# Substitutions in a minibinder against a DUF6968 domain-containing protein

The target is a DUF6968 domain-containing protein from Hyphomicrobiales.

Target sequence: MIVASRTLRLIKDNITTDVVIELGGPEPDECAWTCRYDIHWPDGRVSSFATGVDEVQALHLALQRIGFDPYRSPHHRAGHLAWEQAGDGYGFPVPKNARHLLIGSDITFEG

Starting binder sequence: GPKKIMEDYVAALKEAVKEANTPEEVTKLFKKAFKKTAKALRKATKGDEKLSRKTFREFGLLNLAASIDMYMAFDEKMRRKAAQ

Structure prediction before any mutation:
């Protein structure tokens, strides 16, 4: 079940393509909770997850994994990826060990 | 105990980065290491609710931090390989 989504734009060769990011709700798994997400890149869907001791931790950590994935992408490295404006970040929380990657508004609000 | 199991998890991720030659391989190896570690932590904390909650809170944080570090290391490995 999708509980939240955001669409980024991939701008390459004067073509704009939607990159849909979909966050699933936390699901119990014995001693933990798992929160799954998908990123629908034009070159292939990426599916991943975070785990936590409860629903809140699983959601929080999943958002941080989602925050990392755009910055890790070759599309970000090439300067082709945008949310609101190119160069202004993507508006997700980002984990402490990846904060050096932040650009634009992400430095102020997500770092 | 749980501390050693989590240390072994991080070591397994490091080995996965060394062994893998494609993004698909590293993802598969990371998932395998995660499943093995989660199973071991469940066994090590069985019957101790306080320890289980502490352990899985820590494992959630460790998994986020360590896997991100290792994906960055793998990406660097792939960039170096492509430049050769």

All structures and binding effects described here are computed, not measured.

## Candidate 1: R57->N

In the starting design, the first parent, R57 on helix 3 lies against target V53 and makes a backbone hydrogen bond to target Q57. Asparagine is predicted to be tolerated, without improving on the parent. N57 still touches V53 and hydrogen-bonds to Q57, which suggests that arginine's length and charge are dispensable.

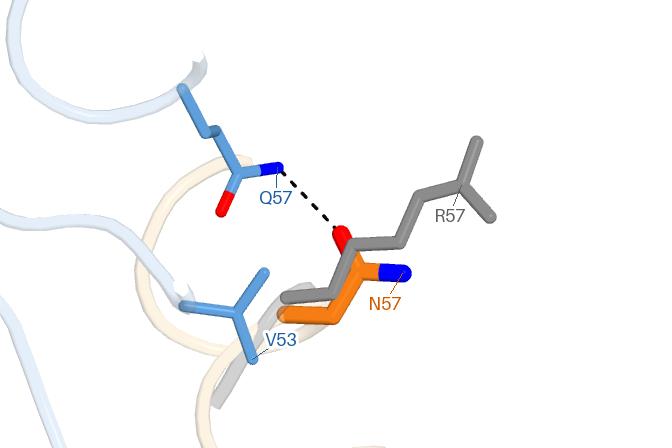
R57->N beside target V53 and Q57, with the old side chain gray, the new one orange and target residues blue. The close-ups each come from a single predicted structure, whose polar contacts are dashed; the text goes by what most predictions agree on, which may be fewer bonds.

## Candidate 2: R42->L and N63->E

Binder R42, on helix 2, touches target loop residues E30 and C31 and forms a salt bridge with E30. Binder N63, on helix 3, only grazes target T51 and R65. The pair is predicted to be harmless, and the parent stays. L42 keeps only the C31 contact, while E63 forms a salt bridge with R65. One bridge may offset the other, or neither may matter much.

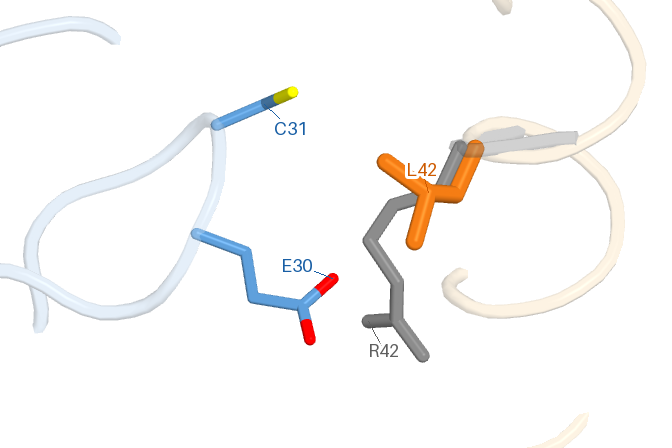
R42->L with target E30 and C31.

## Candidate 3: R42->K

Lysine replaces the binder arginine that meets target E30 and C31. Predicted affinity holds steady, so R42 remains. K42 preserves both contacts and the salt bridge, as expected of another long, positive side chain. Binder F56 also reaches target A32, to no evident benefit.

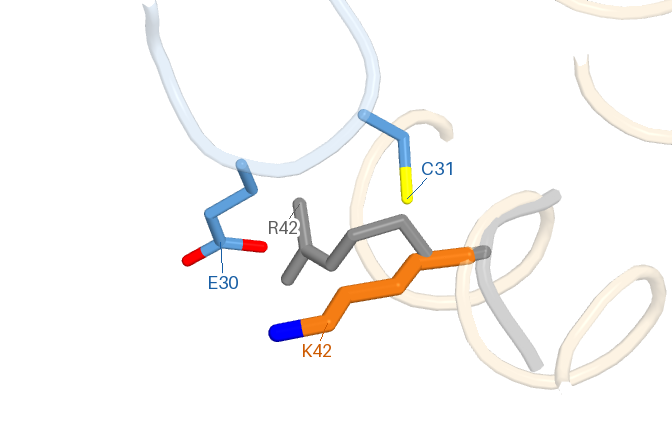
R42->K with target E30 and C31.

## Candidate 4: F34->M

Binder F34, on helix 2, rests on F49 and T51 of a target strand. With methionine, predicted affinity falls, and the substitution is dropped. M34 keeps F49 but loses T51. Elsewhere, binder L64 loses target R65, while binder I68 gains target N97. A flexible chain probably covers this strand less well than a flat ring.

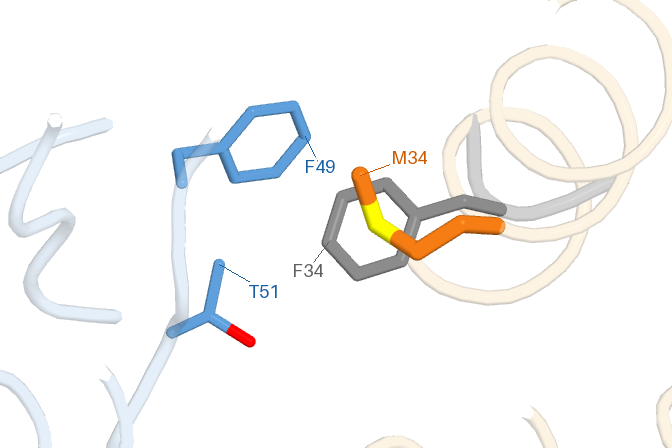
F34->M with target F49 and T51.

## Candidate 5: R42->A and R57->H

Two binder arginines change: R42, beside target E30 and C31, and R57, beside target V53 and Q57. The combination is predicted to be tolerated but does not displace the parent. A42 gives up the salt bridge and scarcely reaches the loop. H57 adds packing and another hydrogen bond to Q57, and binder F56 gains target A32. Taken with candidate 2, this suggests that the E30 bridge is expendable.

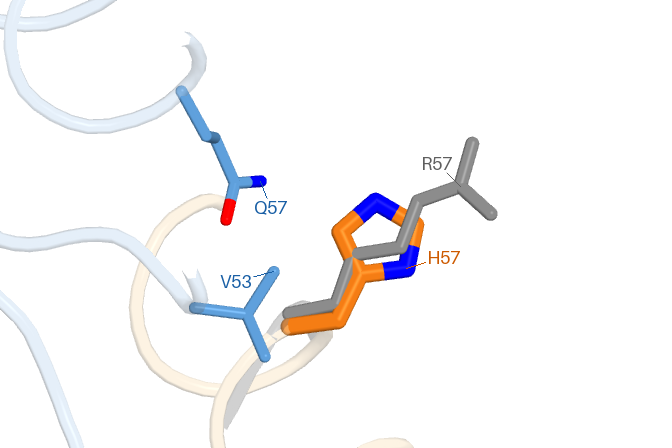
R57->H with target V53 and Q57.

## Candidate 6: I68->T

Binder I68, on helix 3, sits against F68 of a target helix and P95 of a target loop. Threonine is predicted to be advantageous, and this candidate becomes the parent. T68 keeps both contacts and adds target N97, although binder D75 now meets target R72 only through its salt bridge. A smaller branched side chain probably fits better between the helix and the loop.

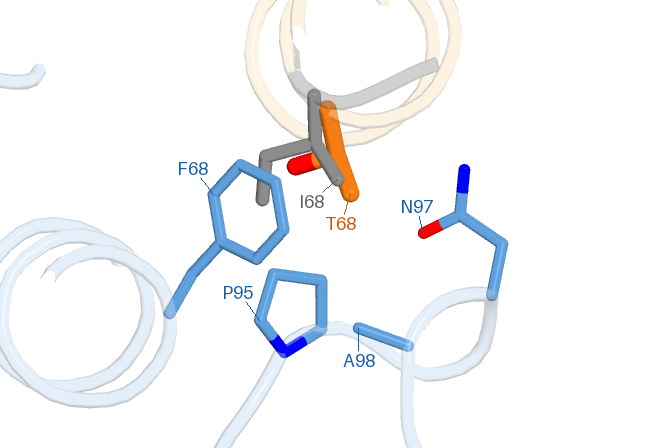
I68->T with target F68, P95, N97 and A98.

## Candidate 7: F56->L and D75->E

On binder helix 3, F56 touches target C31, and D75 pairs with target R72. Together the substitutions are predicted to be harmful, and neither is kept. L56 touches target C31, A32 and V53, while E75 retains the salt bridge and adds packing against R72. These contacts do not explain the decline, and either substitution could be responsible.

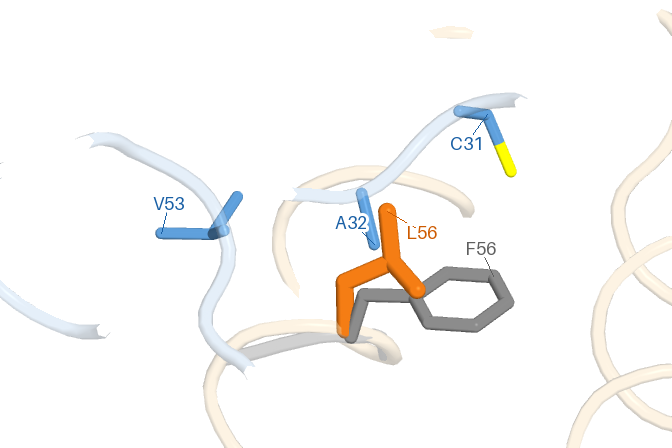
F56->L with target C31, A32 and V53.

## Candidate 8: F56->Y and G60->T

Binder F56 contacts target C31, while G60, one helical turn along, hardly meets target T51 and L61. Predicted affinity falls with this pair, so the parent stands. Y56 trades C31 for target A32 and V53. T60 lies on T51 and hydrogen-bonds to target Q57, which loses its backbone bond with binder R57. Added bulk at either position may nudge the helix out of place.

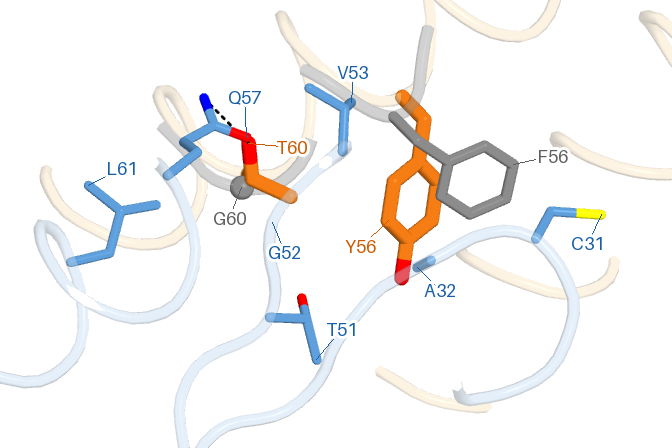
F56->Y and G60->T with target C31, A32, T51, V53, Q57 and L61.

## Candidate 9: T68->Y and Y71->D

Binder T68 touches target F68, P95 and N97, and nearby binder Y71 covers target F68 and R72. The pair is predicted to be severely damaging and is discarded. Y68 leaves P95, reaches target A98, and hydrogen-bonds to target H100 and the N97 backbone. D71 keeps its neighbors and forms a salt bridge with target R65, but lies near another negative charge, D69. Binder M72 and R79 lose their packing against target H100 and R77, respectively. Crowding at 68, loss of the ring at 71 and charge repulsion could all contribute.

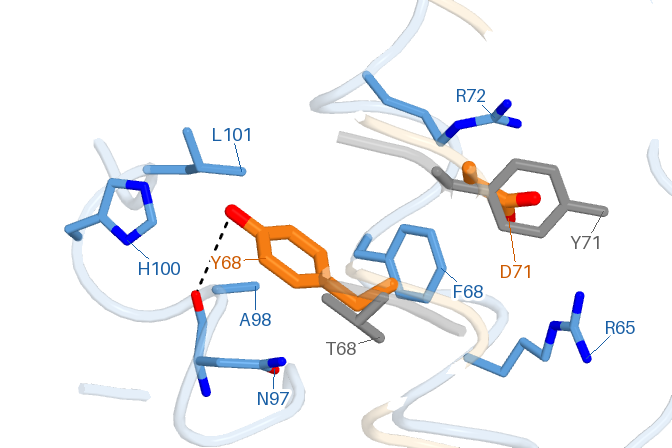
T68->Y and Y71->D with target R65, F68, R72, N97, A98 and H100.

## Candidate 10: F34->E and L64->Q

Binder F34 rests on target F49 and T51, and L64, midway along binder helix 3, meets target Q64, R65 and P95. Making both polar is predicted to be harmless, and the parent is retained. E34 keeps F49 and forms a salt bridge with R65. The new glutamine touches target L61 and P95 and hydrogen-bonds to target Q64, R65 and the L61 backbone. Binder K31 also engages target S47 and S48. These polar bonds may compensate for the lost hydrophobic surface.

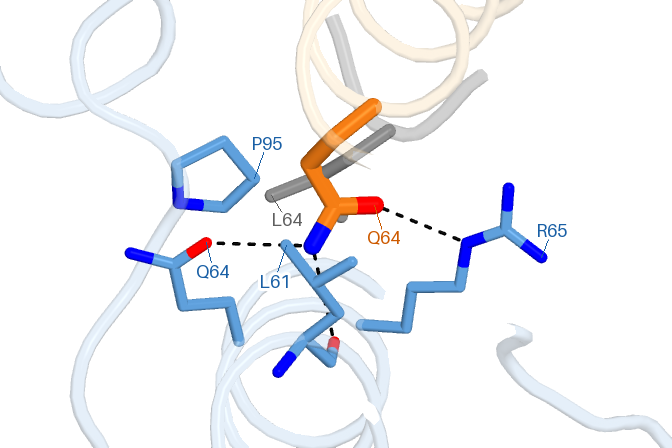
L64->Q with target L61, Q64, R65 and P95.

## Candidate 11: F34->H and R42->A

Both substitutions lie on binder helix 2, where F34 contacts target F49 and T51, and R42 contacts target E30 and C31. Predicted affinity rises, and both pass into the new parent. H34 keeps only F49, and A42 largely withdraws from the loop. Binder F30 and K31 now touch F49 too, and K31 hydrogen-bonds to the backbone of target S47. Helix 2 may settle more closely along the strand, although neither substitution is tested alone.

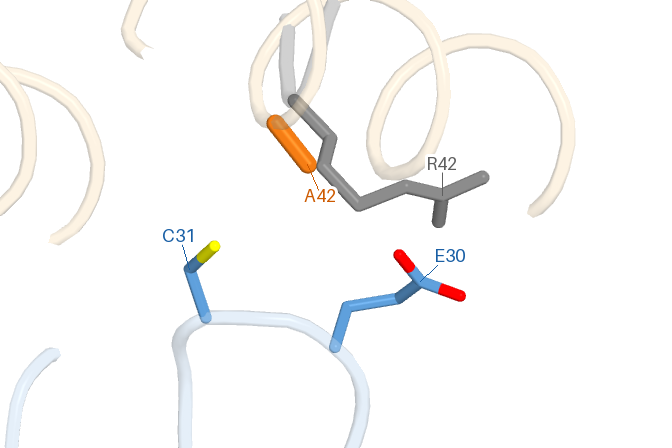
R42->A with target E30 and C31.

## Candidate 12: L61->N and N63->S

On helix 3, binder L61 lies against the target's own L61, and binder N63 now just brushes target F49. The pair is predicted to be helpful and is carried forward. N61 hydrogen-bonds to target Q57, whereas S63 makes no lasting contact. Binder F30 shifts to target R65, binder H34 hydrogen-bonds to target T51, and binder L64 takes over packing against target L61. The gain may come from adding polar bonds while keeping that leucine covered, but the two substitutions' contributions cannot be separated.

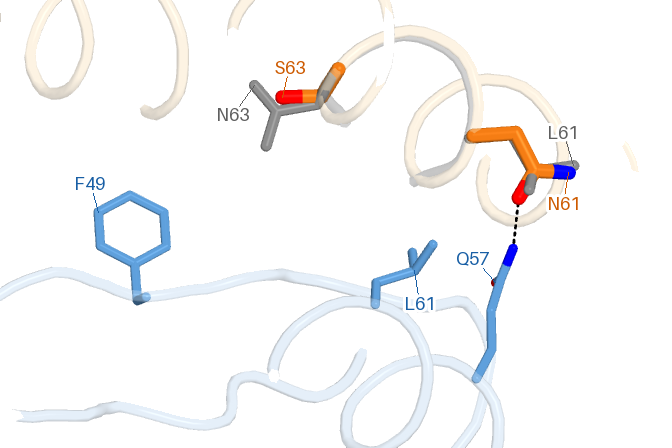
L61->N and N63->S with target F49, Q57 and L61.

## Candidate 13: F30->Y and R57->H

Binder F30, on helix 2, leans on target R65, while binder R57 meets target V53 and Q57. Predicted affinity is essentially unchanged, and the parent stays. Y30 adds target F49, and H57 reproduces the arginine's contacts. Binder H34 exchanges its hydrogen bond to target T51 for packing. These small adjustments appear to have little net value.

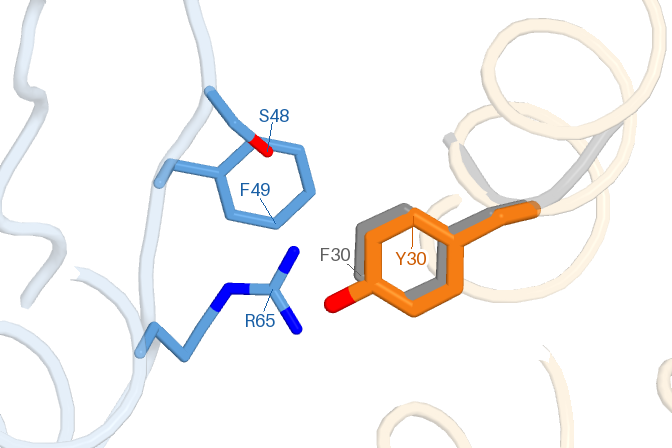
F30->Y with target S48, F49 and R65.

## Candidate 14: F56->W and D69->Y

In this parent, F56 spans target C31, A32 and V53, and D69, also on helix 3, hydrogen-bonds to target N97. The larger residues are predicted to be tolerated but are not adopted. W56 keeps its neighbors and adds target T51. Y69 replaces the hydrogen bond with packing against N97, and binder M72 gains target A98. Extra packing may balance the lost bond.

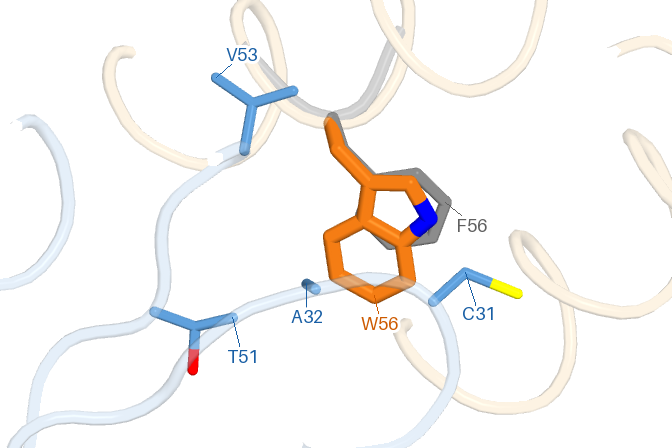
F56->W with target C31, A32, T51 and V53.

## Candidate 15: F30->Y

Here binder F30, which lies against target R65, changes alone. Tyrosine is predicted to be harmless, and F30 remains. Y30 again touches both target F49 and R65, so the site seems to have room for the hydroxyl without rewarding it.

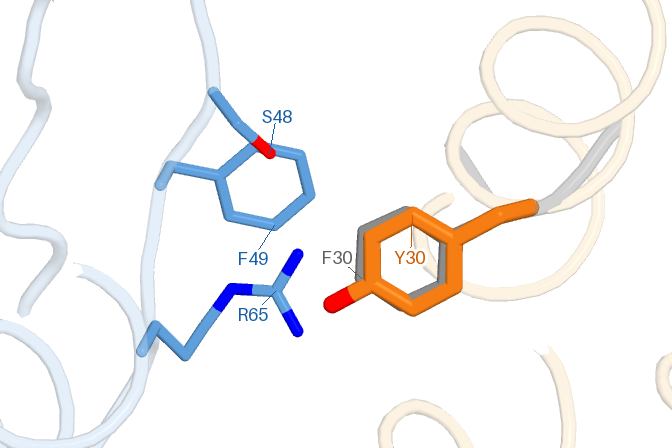
F30->Y with target S48, F49 and R65.

## Candidate 16: F30->E and R53->Y

Binder F30 contacts target R65, and R53, on binder helix 3, contacts target V53. Predicted affinity stays level, leaving the parent in place. The new glutamate forms a salt bridge with R65, and Y53 keeps V53. Binder H34 packs against target T51 instead of bonding to it, and binder F56 loses target A32. R65 apparently accepts either a ring or an opposite charge beside it.

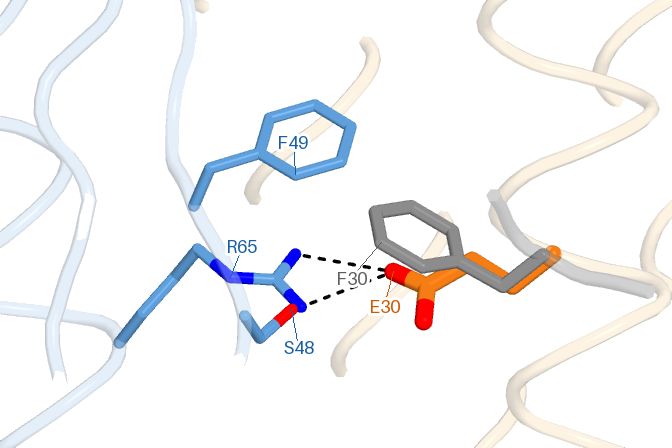
F30->E with target S48, F49 and R65.

## Candidate 17: S52->Q and T68->V

Binder S52, on helix 3, skims target C31, and binder T68 meets target F68, P95 and N97. This pair is predicted to be tolerated and is not carried forward. Q52 reaches C31 more fully, and V68 keeps all of threonine's contacts. Valine resembles threonine in shape but has no hydroxyl, which suggests that size matters more than polarity here.

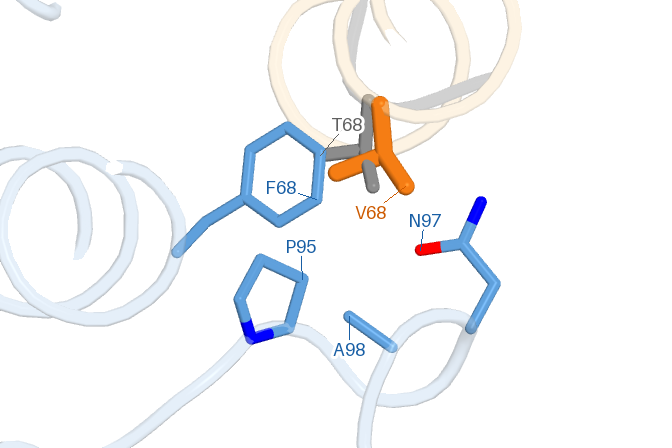
T68->V with target F68, P95, N97 and A98.

## Candidate 18: T68->H

Histidine replaces the binder threonine lodged among target F68, P95 and N97. The substitution is predicted to be damaging, so T68 stays. H68 keeps F68, reaches target A98 and hydrogen-bonds to N97, but loses P95, as tyrosine does in candidate 9. A ring is probably too bulky to settle against the proline.

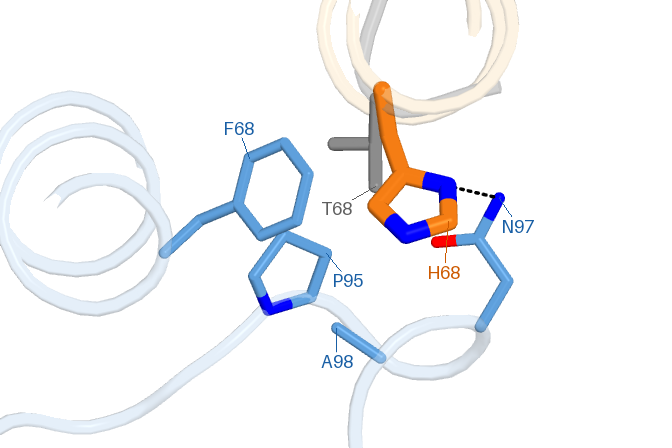
T68->H with target F68, P95, N97 and A98.

## The final design: F34->H, R42->A, L61->N, N63->S and I68->T

Candidate 12 is the best design overall. It is predicted to bind far better than the starting design, and its interface is modelled with confidence.

Final binder sequence: GPKKIMEDYVAALKEAVKEANTPEEVTKLFKKAHKKTAKALAKATKGDEKLSRKTFREFGNLSLAASTDMYMAFDEKMRRKAAQ

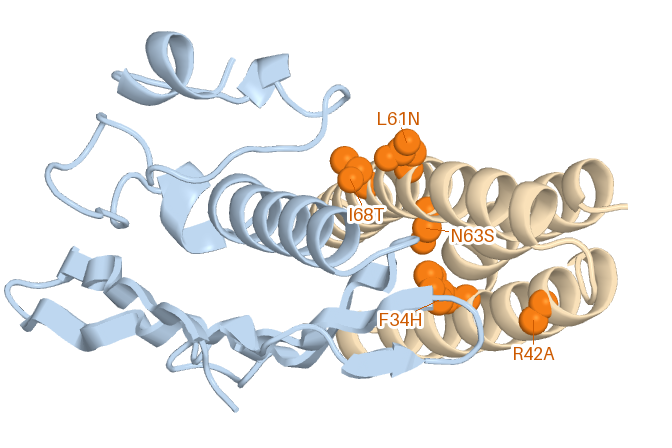
The final complex, with the target pale blue, the binder pale orange and side chains that differ from the start as orange spheres.

## What this target wants from a binder

The predictions favor a small, branched side chain, threonine or probably valine, at binder position 68, against target F68, P95 and N97. Along the target strand bearing F49 and T51, they favor a ring over methionine at binder position 34. The best design has histidine there, supported by binder K31, although glutamate is tolerated alongside L64->Q. They also favor asparagine at binder position 61, bonded to target Q57 and tested only together with S63.

Binder F56, L64 and Y71 supply much of the remaining modelled packing, while binder S67, D69 and D75 make polar contacts with target R65, N97 and R72, respectively. Binder positions 30, 42 and 57 accept varied side chains.

The predictions disfavor rings at binder position 68, even when they add hydrogen bonds. Leucine or tyrosine at 56, threonine at 60, aspartate at 71 and glutamate at 75 warrant caution, though each appears only as half of an unfavorable pair. Overall, predicted affinity seems to depend more on how well a side chain fits than on how many new contacts it makes.